Fitting a minibinder to a polyketide cyclase/dehydrase

How can a small helical protein cover a surface rich in phenylalanine, leucine and methionine while accommodating the charged residues beside them? That is the problem posed by this site on a Bacteroidota polyketide cyclase/dehydrase.

Target sequence: MKSINDNAPVKCSKTIAINASSEKVWAVMTNIDNWANWQTDISNPKLNGELKPETTFDWKTGGAKIHSTLHTVVPFKAFGWTGKTFGMFAIHNWTLTETKGQTQVSVNESMEGFFATLLKKSFNKNLEKGMQNWLNLLKAECEK

Starting binder, 78 residues: MRMLFQITLDEFINLLIDDHPDLTNARQRRRLRGSLALLLYYFDAAGDTSAEARRFRRRIIEDVDDIDAGNTRLRRRQ

Predicted structure:
Amino acid sequence: MKSINDNAPVKCSKTIAINASSEKVWAVMTNIDNWANWQTDISNPKLNGELKPETTFDWKTGGAKIHSTLHTVVPFKAFGWTGKTFGMFAIHNWTLTETKGQTQVSVNESMEGFFATLLKKSFNKNLEKGMQNWLNLLKAECEK
Amino acid sequence: MRMLFQITLDEFINLLIDDHPDLTNARQRRRLRGSLALLLYYFDAAGDTSAEARRFRRRIIEDVDDIDAGNTRLRRRQ
């Protein structure tokens, strides 16, 4: 699994507990083409092939078009991609651990590039808020 | 329009402007102009032709034109 860049100017790591099986959480999390049905910050998601490493997907968030490449697809355990937008490069990793019918979901992201360095204070704050919102929306969708 | 985890393109430009608080300083003017030009370059490379995207492209050009005209105060937008 590709690790985030620990030296990046913009980083976030967050965890949430979801009262659903890892199989259910995985199905919601990895259904890229339907992300916009529950993740209100995302538009126009499109997976460009099968759900496996090296498949790309394209999506928008906050008006930014992002071109992403899957690096890890381990069913029920690990889901990761890289993304490019506005000359910035991001590594975005999800991990799932199920215990007693509950799934702990961890998300880790790093972002680097000229604008990430220049605006790192604001981007770190906004990444933390955006990642927390993504986790909250995933939890709500899985627990319906 | 939202961008980069809860901010819009207008907020992105506002952050660039806020990072350059003294546009009577030539170095700050050059840095802000360069940053806006780079943002425009990446925005055009993304290939988004929507009406919303064209509006934000136009704002970037307007802010560069204001700098080139010698304006030392740029408008922050919502």

All structures and outcomes here are computed predictions, and none has been confirmed by experiment. Each step is compared with the reference, the best design so far. Changes are always in the binder, and the residues they contact are the target's.

Q: Could D19W cost the binder some of its grip?

A: Yes, the predicted grip loosens greatly. D19, in helix 2, only grazes target L118. With tryptophan, no reliable pose emerges, so contacts cannot explain the loss.

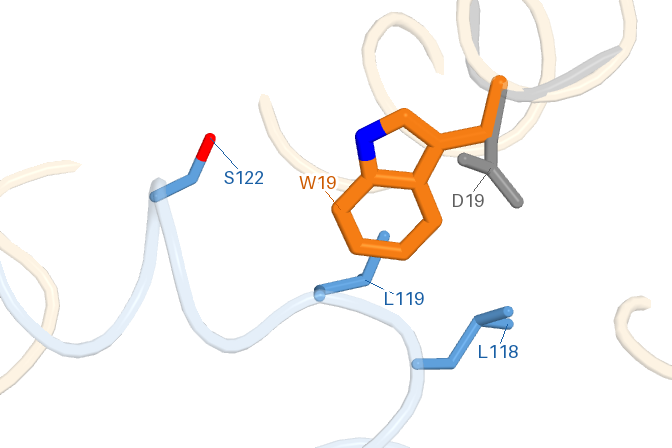
D19W overlaid on the earlier pose near L118, L119 and S122, with the old side chain gray, the new orange and target residues blue. The close-ups each come from a single predicted structure, whose polar contacts are dashed; the text counts only contacts that most of the models share.

Q: If L4K is introduced, does binding go down?

A: Yes, predicted binding drops sharply. L4, in helix 1, rests against target M88. Lysine leaves the pose uncertain, perhaps because a charge suits this nonpolar contact poorly.

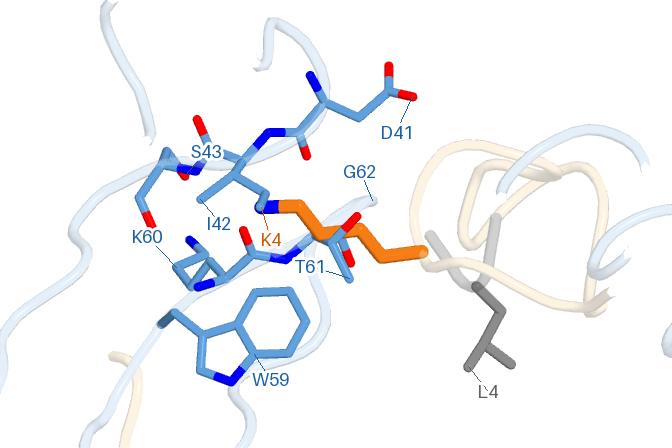
L4K overlaid on the earlier pose, near target D41, W59 and K60.

Q: Is F5Y/Y42T a help, a hindrance or neither?

A: A major hindrance to predicted binding, with no dependable pose. Binder F5 meets M111, N126 and L127, while Y42 in helix 3 covers F86, G87 and F115. Either the added hydroxyl at 5 or the lost ring at 42 could be responsible.

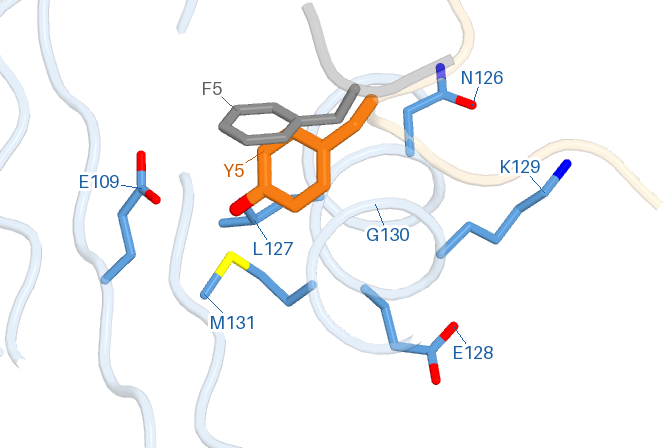
F5Y overlaid on the earlier pose, near target N126, L127 and M131.

Q: Is binding preserved in the M3N/L4N variant?

A: No, it is predicted to fall steeply, and the binder cannot be placed reliably. In the reference, M3 touches G62, A64 and F86, and L4 touches M88. Polar amides probably replace these greasy side chains poorly.

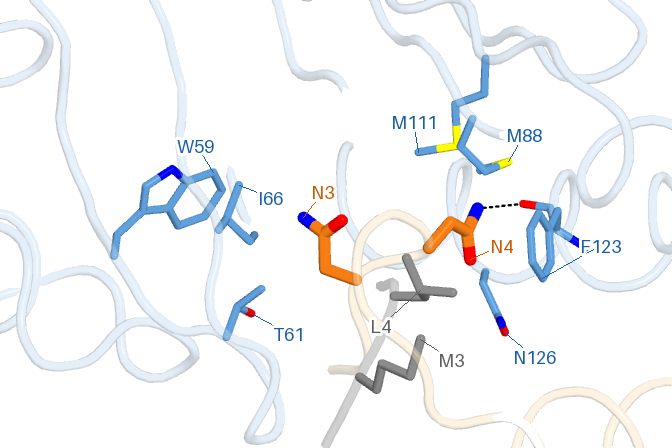
M3N/L4N near target I66, M88 and M111.

Q: Is L4F enhancing, neutral or detrimental for affinity?

A: Neutral in the prediction, so leucine stays. The ring trades target M88 for I66, T85 and M111. Alongside the lysine and asparagine variants, this suggests that hydrophobicity matters more here than exact shape.

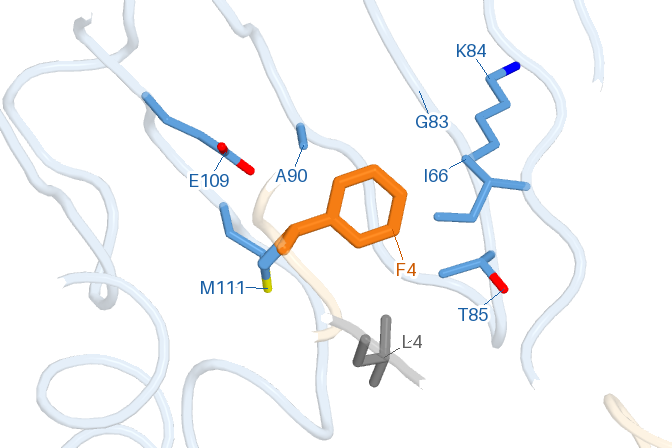
L4F near target I66, T85 and M111, with the old binder overlaid on the new pose.

Q: Does Q6F/F43D favour or disfavour binding?

A: It strongly disfavours predicted binding, and the pose changes. Binder position 6 exchanges a hydrogen bond to D41 for contact with G63. Position 43 still meets F86, but now sets a carboxylate against that ring. Either change could be costly.

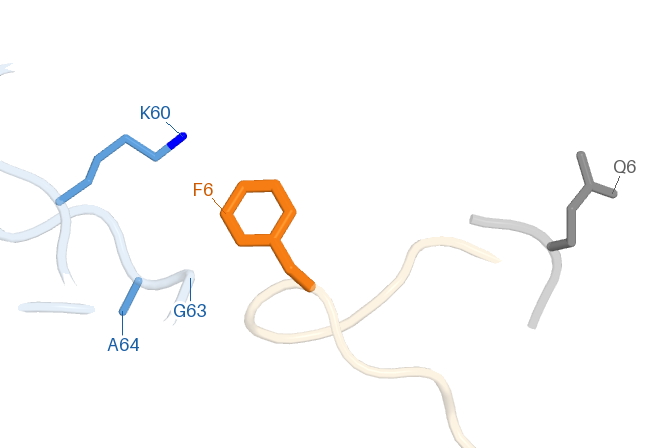
Q6F near target K60, G63 and A64, with the old binder overlaid on the new pose.

Q: Could R2A cost the binder some grip?

A: No, the predicted grip tightens, and this becomes the reference. Binder R2 gives up a salt bridge with D41 and a backbone hydrogen bond with G62, while alanine settles against G130 and M131. Binder M1 gains I66, K84 and T85, although I7 leaves N126. The small side chain seems to let the N-terminus reseat itself.

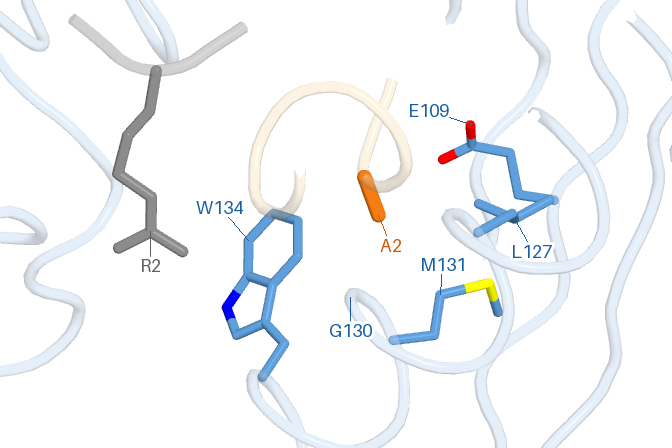
R2A near target G130, M131 and W134, with the old binder overlaid on the new pose.

Q: If F12L/Y42F is introduced, does binding go down?

A: Yes, predicted binding drops. F12, in helix 2, reaches F86, F115, L119 and F123, whereas leucine keeps only F123. F42 retains the tyrosine's partners, which casts suspicion on position 12 without isolating it.

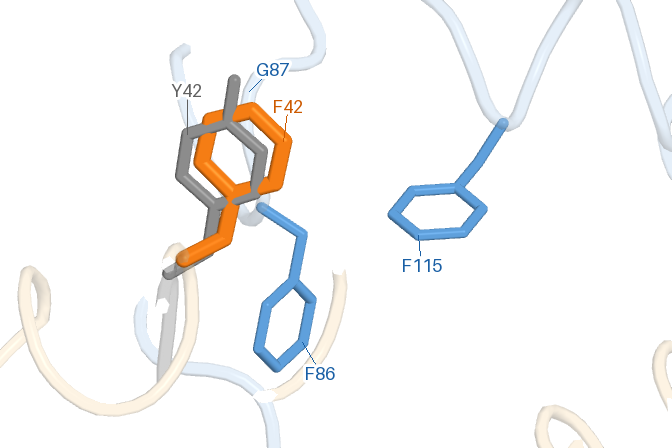
Y42F beside target F86, G87 and F115.

Q: What is the verdict on M3W/F12L: help, hindrance or neither?

A: A large predicted hindrance. Binder M3 now lies against M111, F123, N126 and L127; tryptophan keeps these and adds M88. Meanwhile L12 again holds only F123, and Q6 loses N126. An extra contact need not mean a better fit.

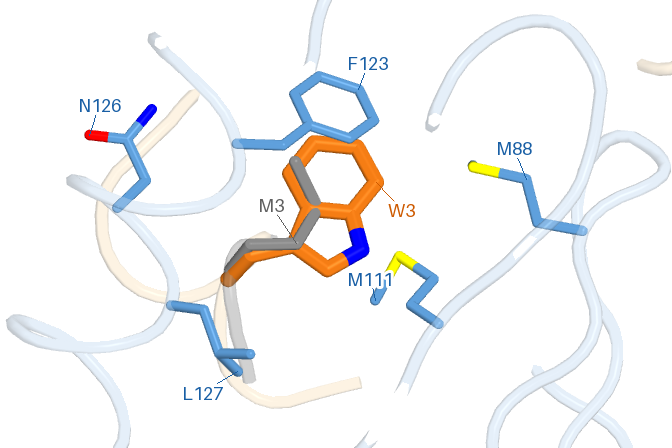
M3W among target M88, M111, F123 and L127.

Q: Is binding preserved with F43V?

A: Preserved and improved in the prediction, so F43V joins R2A in the reference. Both side chains touch target F86 from helix 3, and the contacts do not explain the gain.

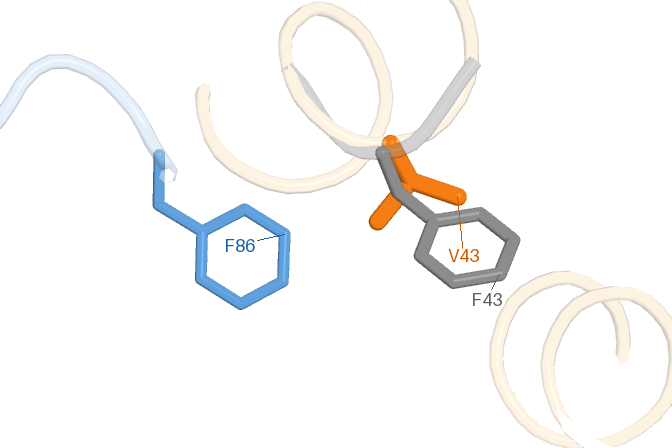
F43V beside target F86.

Q: Is Q6F/F12L enhancing, neutral or detrimental?

A: Detrimental to predicted affinity. Binder F6 keeps N126 and G130 and trades K129 for L127 and M131. However, L12 retains only F123, and M1 loses K84, T85 and M88. The new packing apparently cannot offset those losses.

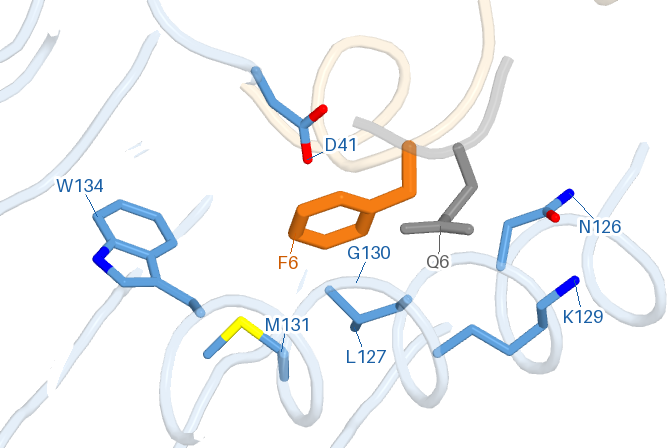
Q6F near target N126, L127, G130 and M131.

Q: Does M1W favour or disfavour binding?

A: It heavily disfavours modelled binding, leaving no trustworthy pose. Binder M1 nestles among I66, K84, T85, M88, F89, A90 and M111, with a backbone hydrogen bond to E109. A rigid indole is probably too bulky where flexible methionine fits.

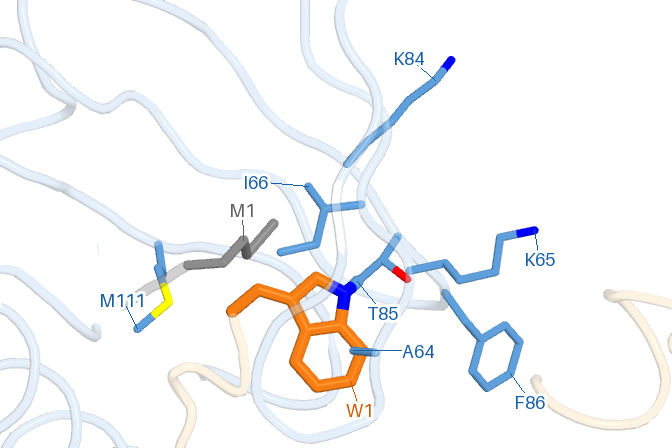
M1W near target I66, K84, T85 and M111.

Q: Could F56D loosen the grip?

A: Yes, the predicted grip loosens. F56, in helix 4, only brushes F86, and aspartate makes no lasting contact. Elsewhere, binder M1 loses M88, and Q6 moves from N126 and K129 toward D41. The ring may support the binder's own fold.

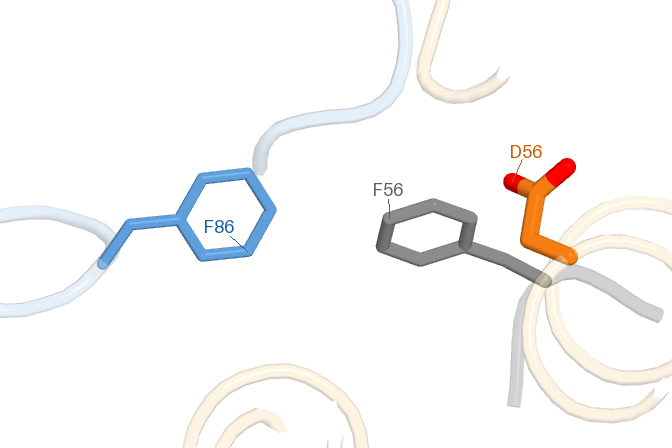
F56D near target F86.

Q: With A2E/D48A, does binding go down?

A: Yes, predicted binding plunges, and the pose is unresolved. Glutamate puts a charge where A2 fits against G130 and M131, while the loop change removes D48's salt bridge with K60. Their shares cannot be separated.

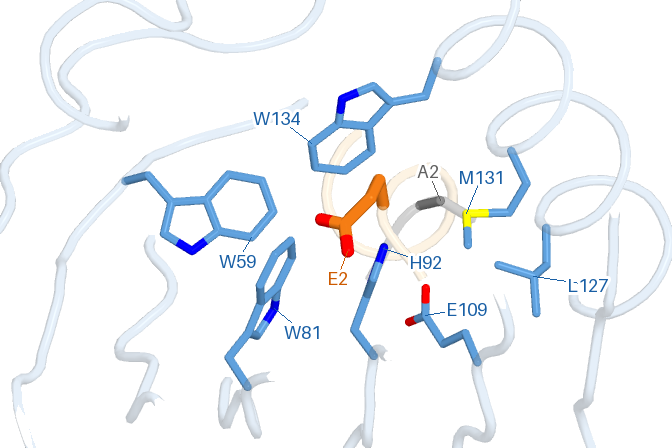
A2E near target E109, M131 and W134.

Q: Does A2R help, hinder or do neither?

A: It hinders predicted binding. Arginine regains its D41 salt bridge and forms backbone hydrogen bonds with G62 and G63, but binder M1 loses K84, M88 and its bond to E109. Seating M1 appears to be worth more than these polar links.

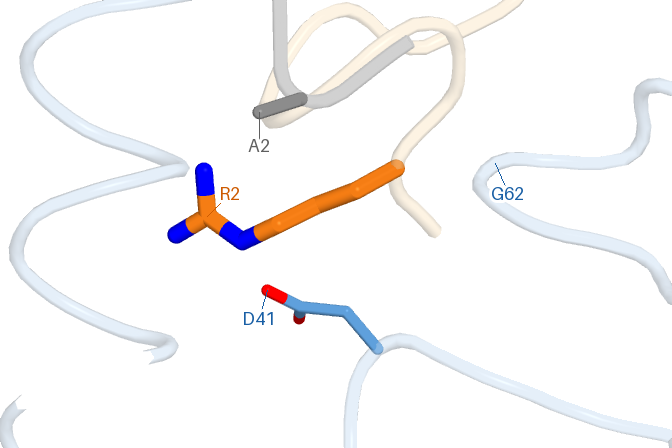
A2R near target D41 and G62, with the old binder overlaid on the new pose.

Q: Is binding preserved with F12L alone?

A: No, predicted binding is reduced. Leucine keeps F86 and F123 but loses M88, F115 and L119. This isolates the change and suggests that the ring is needed to span the hydrophobic patch.

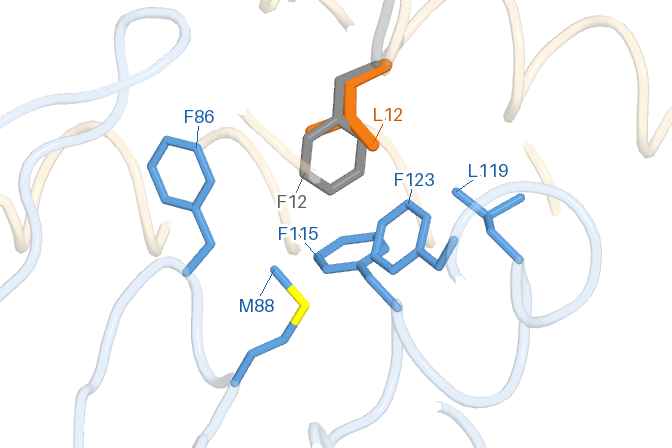
F12L among target F86, M88, F115, L119 and F123.

Q: Is A46K enhancing, neutral or detrimental?

A: Severely detrimental to computed affinity. A46, in helix 3, lies just within reach of target K65. Lysine finds no stable partner and the pose changes, possibly through crowding or repulsion between like charges.

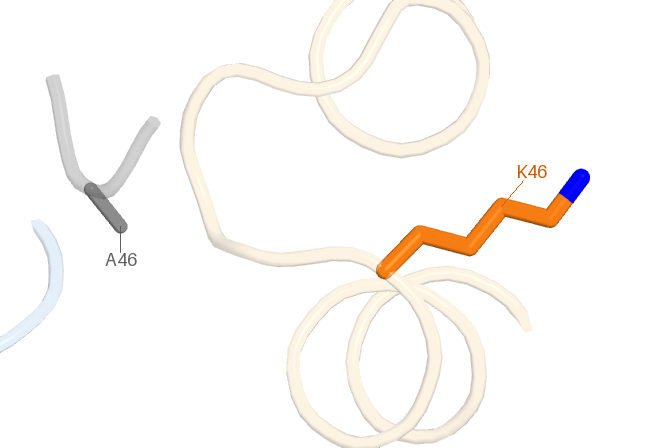
A46K, with the old binder overlaid on the new pose and no target residue close enough to draw.

Q: Does F5G/D19E favour or disfavour binding?

A: It favours predicted binding, and both changes enter the reference. Binder F5 by now contacts D41, I42, W59, T61, G130 and W134, whereas glycine merely skims D41, T61 and G62. The longer E19 lies against L118 and L119, which aspartate hardly reaches. Binder Q6 gains a hydrogen bond to D41, while F12 loses M88 and V43 leaves F86. Relief of crowding at 5 or added reach at 19 could explain the gain.

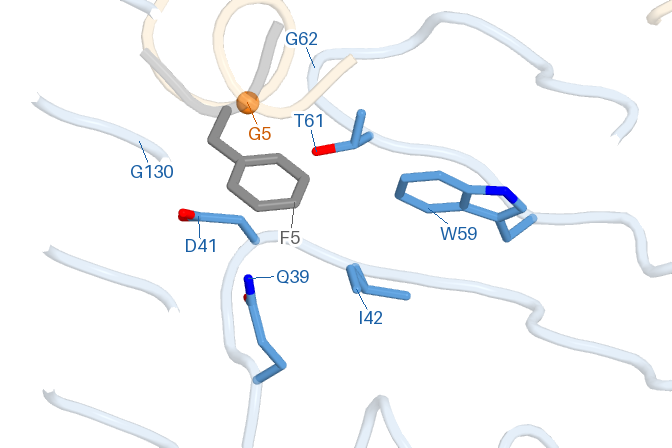
F5G near target D41, W59, T61 and G62.

Q: Could T8Q/A46Y cost the binder some grip?

A: Yes, the predicted grip weakens greatly. In the reference, loop residue T8 grazes G62, and A46 makes a backbone hydrogen bond to K65. Neither replacement holds a steady contact. The pose shifts, and although binder L39 gains F114, M1 loses K84, M88 and F89. Bulk at 46 is a plausible cause, as with lysine, but T8Q may contribute.

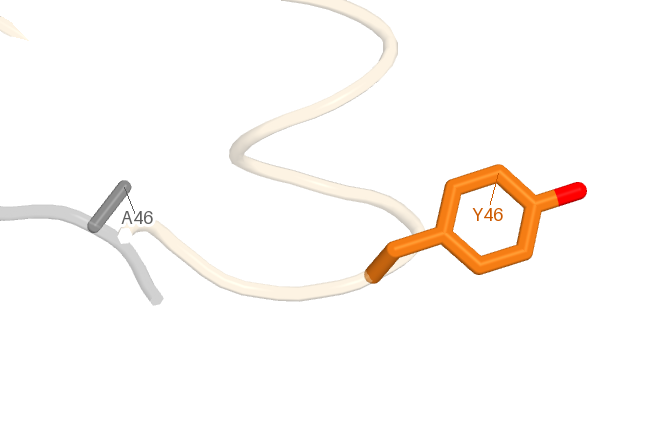
A46Y, with the old binder overlaid on the new pose and no target residue close enough to draw.

The best design overall carries R2A/F5G/D19E/F43V. It ranks far above the start, and its interface is predicted with confidence.

Final sequence: MAMLGQITLDEFINLLIDEHPDLTNARQRRRLRGSLALLLYYVDAAGDTSAEARRFRRRIIEDVDDIDAGNTRLRRRQ

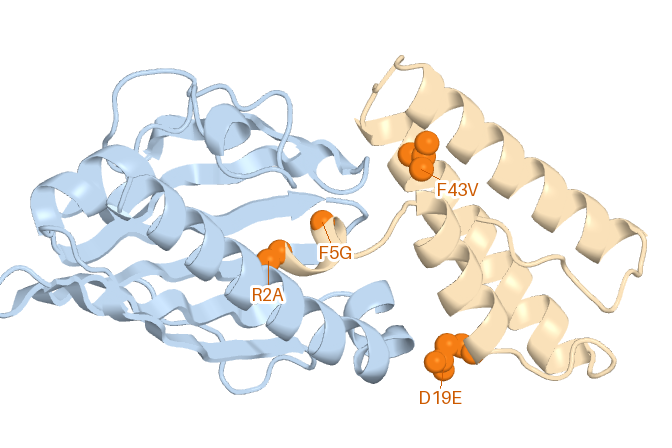
The final complex, with the target pale blue, the binder pale orange and side chains that differ from the start as orange spheres.

The predictions favour a binder whose N-terminus fits closely: flexible M1 among the target's strands, small A2 against G130, M131 and W134, and M3 against M111 and F123. They also favour aromatic F12, supported by L9, L15, L16, L38, L39 and Y42, over the hydrophobic surface around target F86, F115 and L119. Polar links complete the interface, from binder Q6 to D41, A46 to K65 and D48 to K60. Valine is preferred to phenylalanine at 43, and G5 with E19 is favoured as a pair.

They argue against tryptophan at 1 or 19, arginine at 2, lysine at 4, leucine at 12, large side chains at 46 and aspartate at 56. Above all, they favour keeping M1 and F12 seated, even at the price of a salt bridge.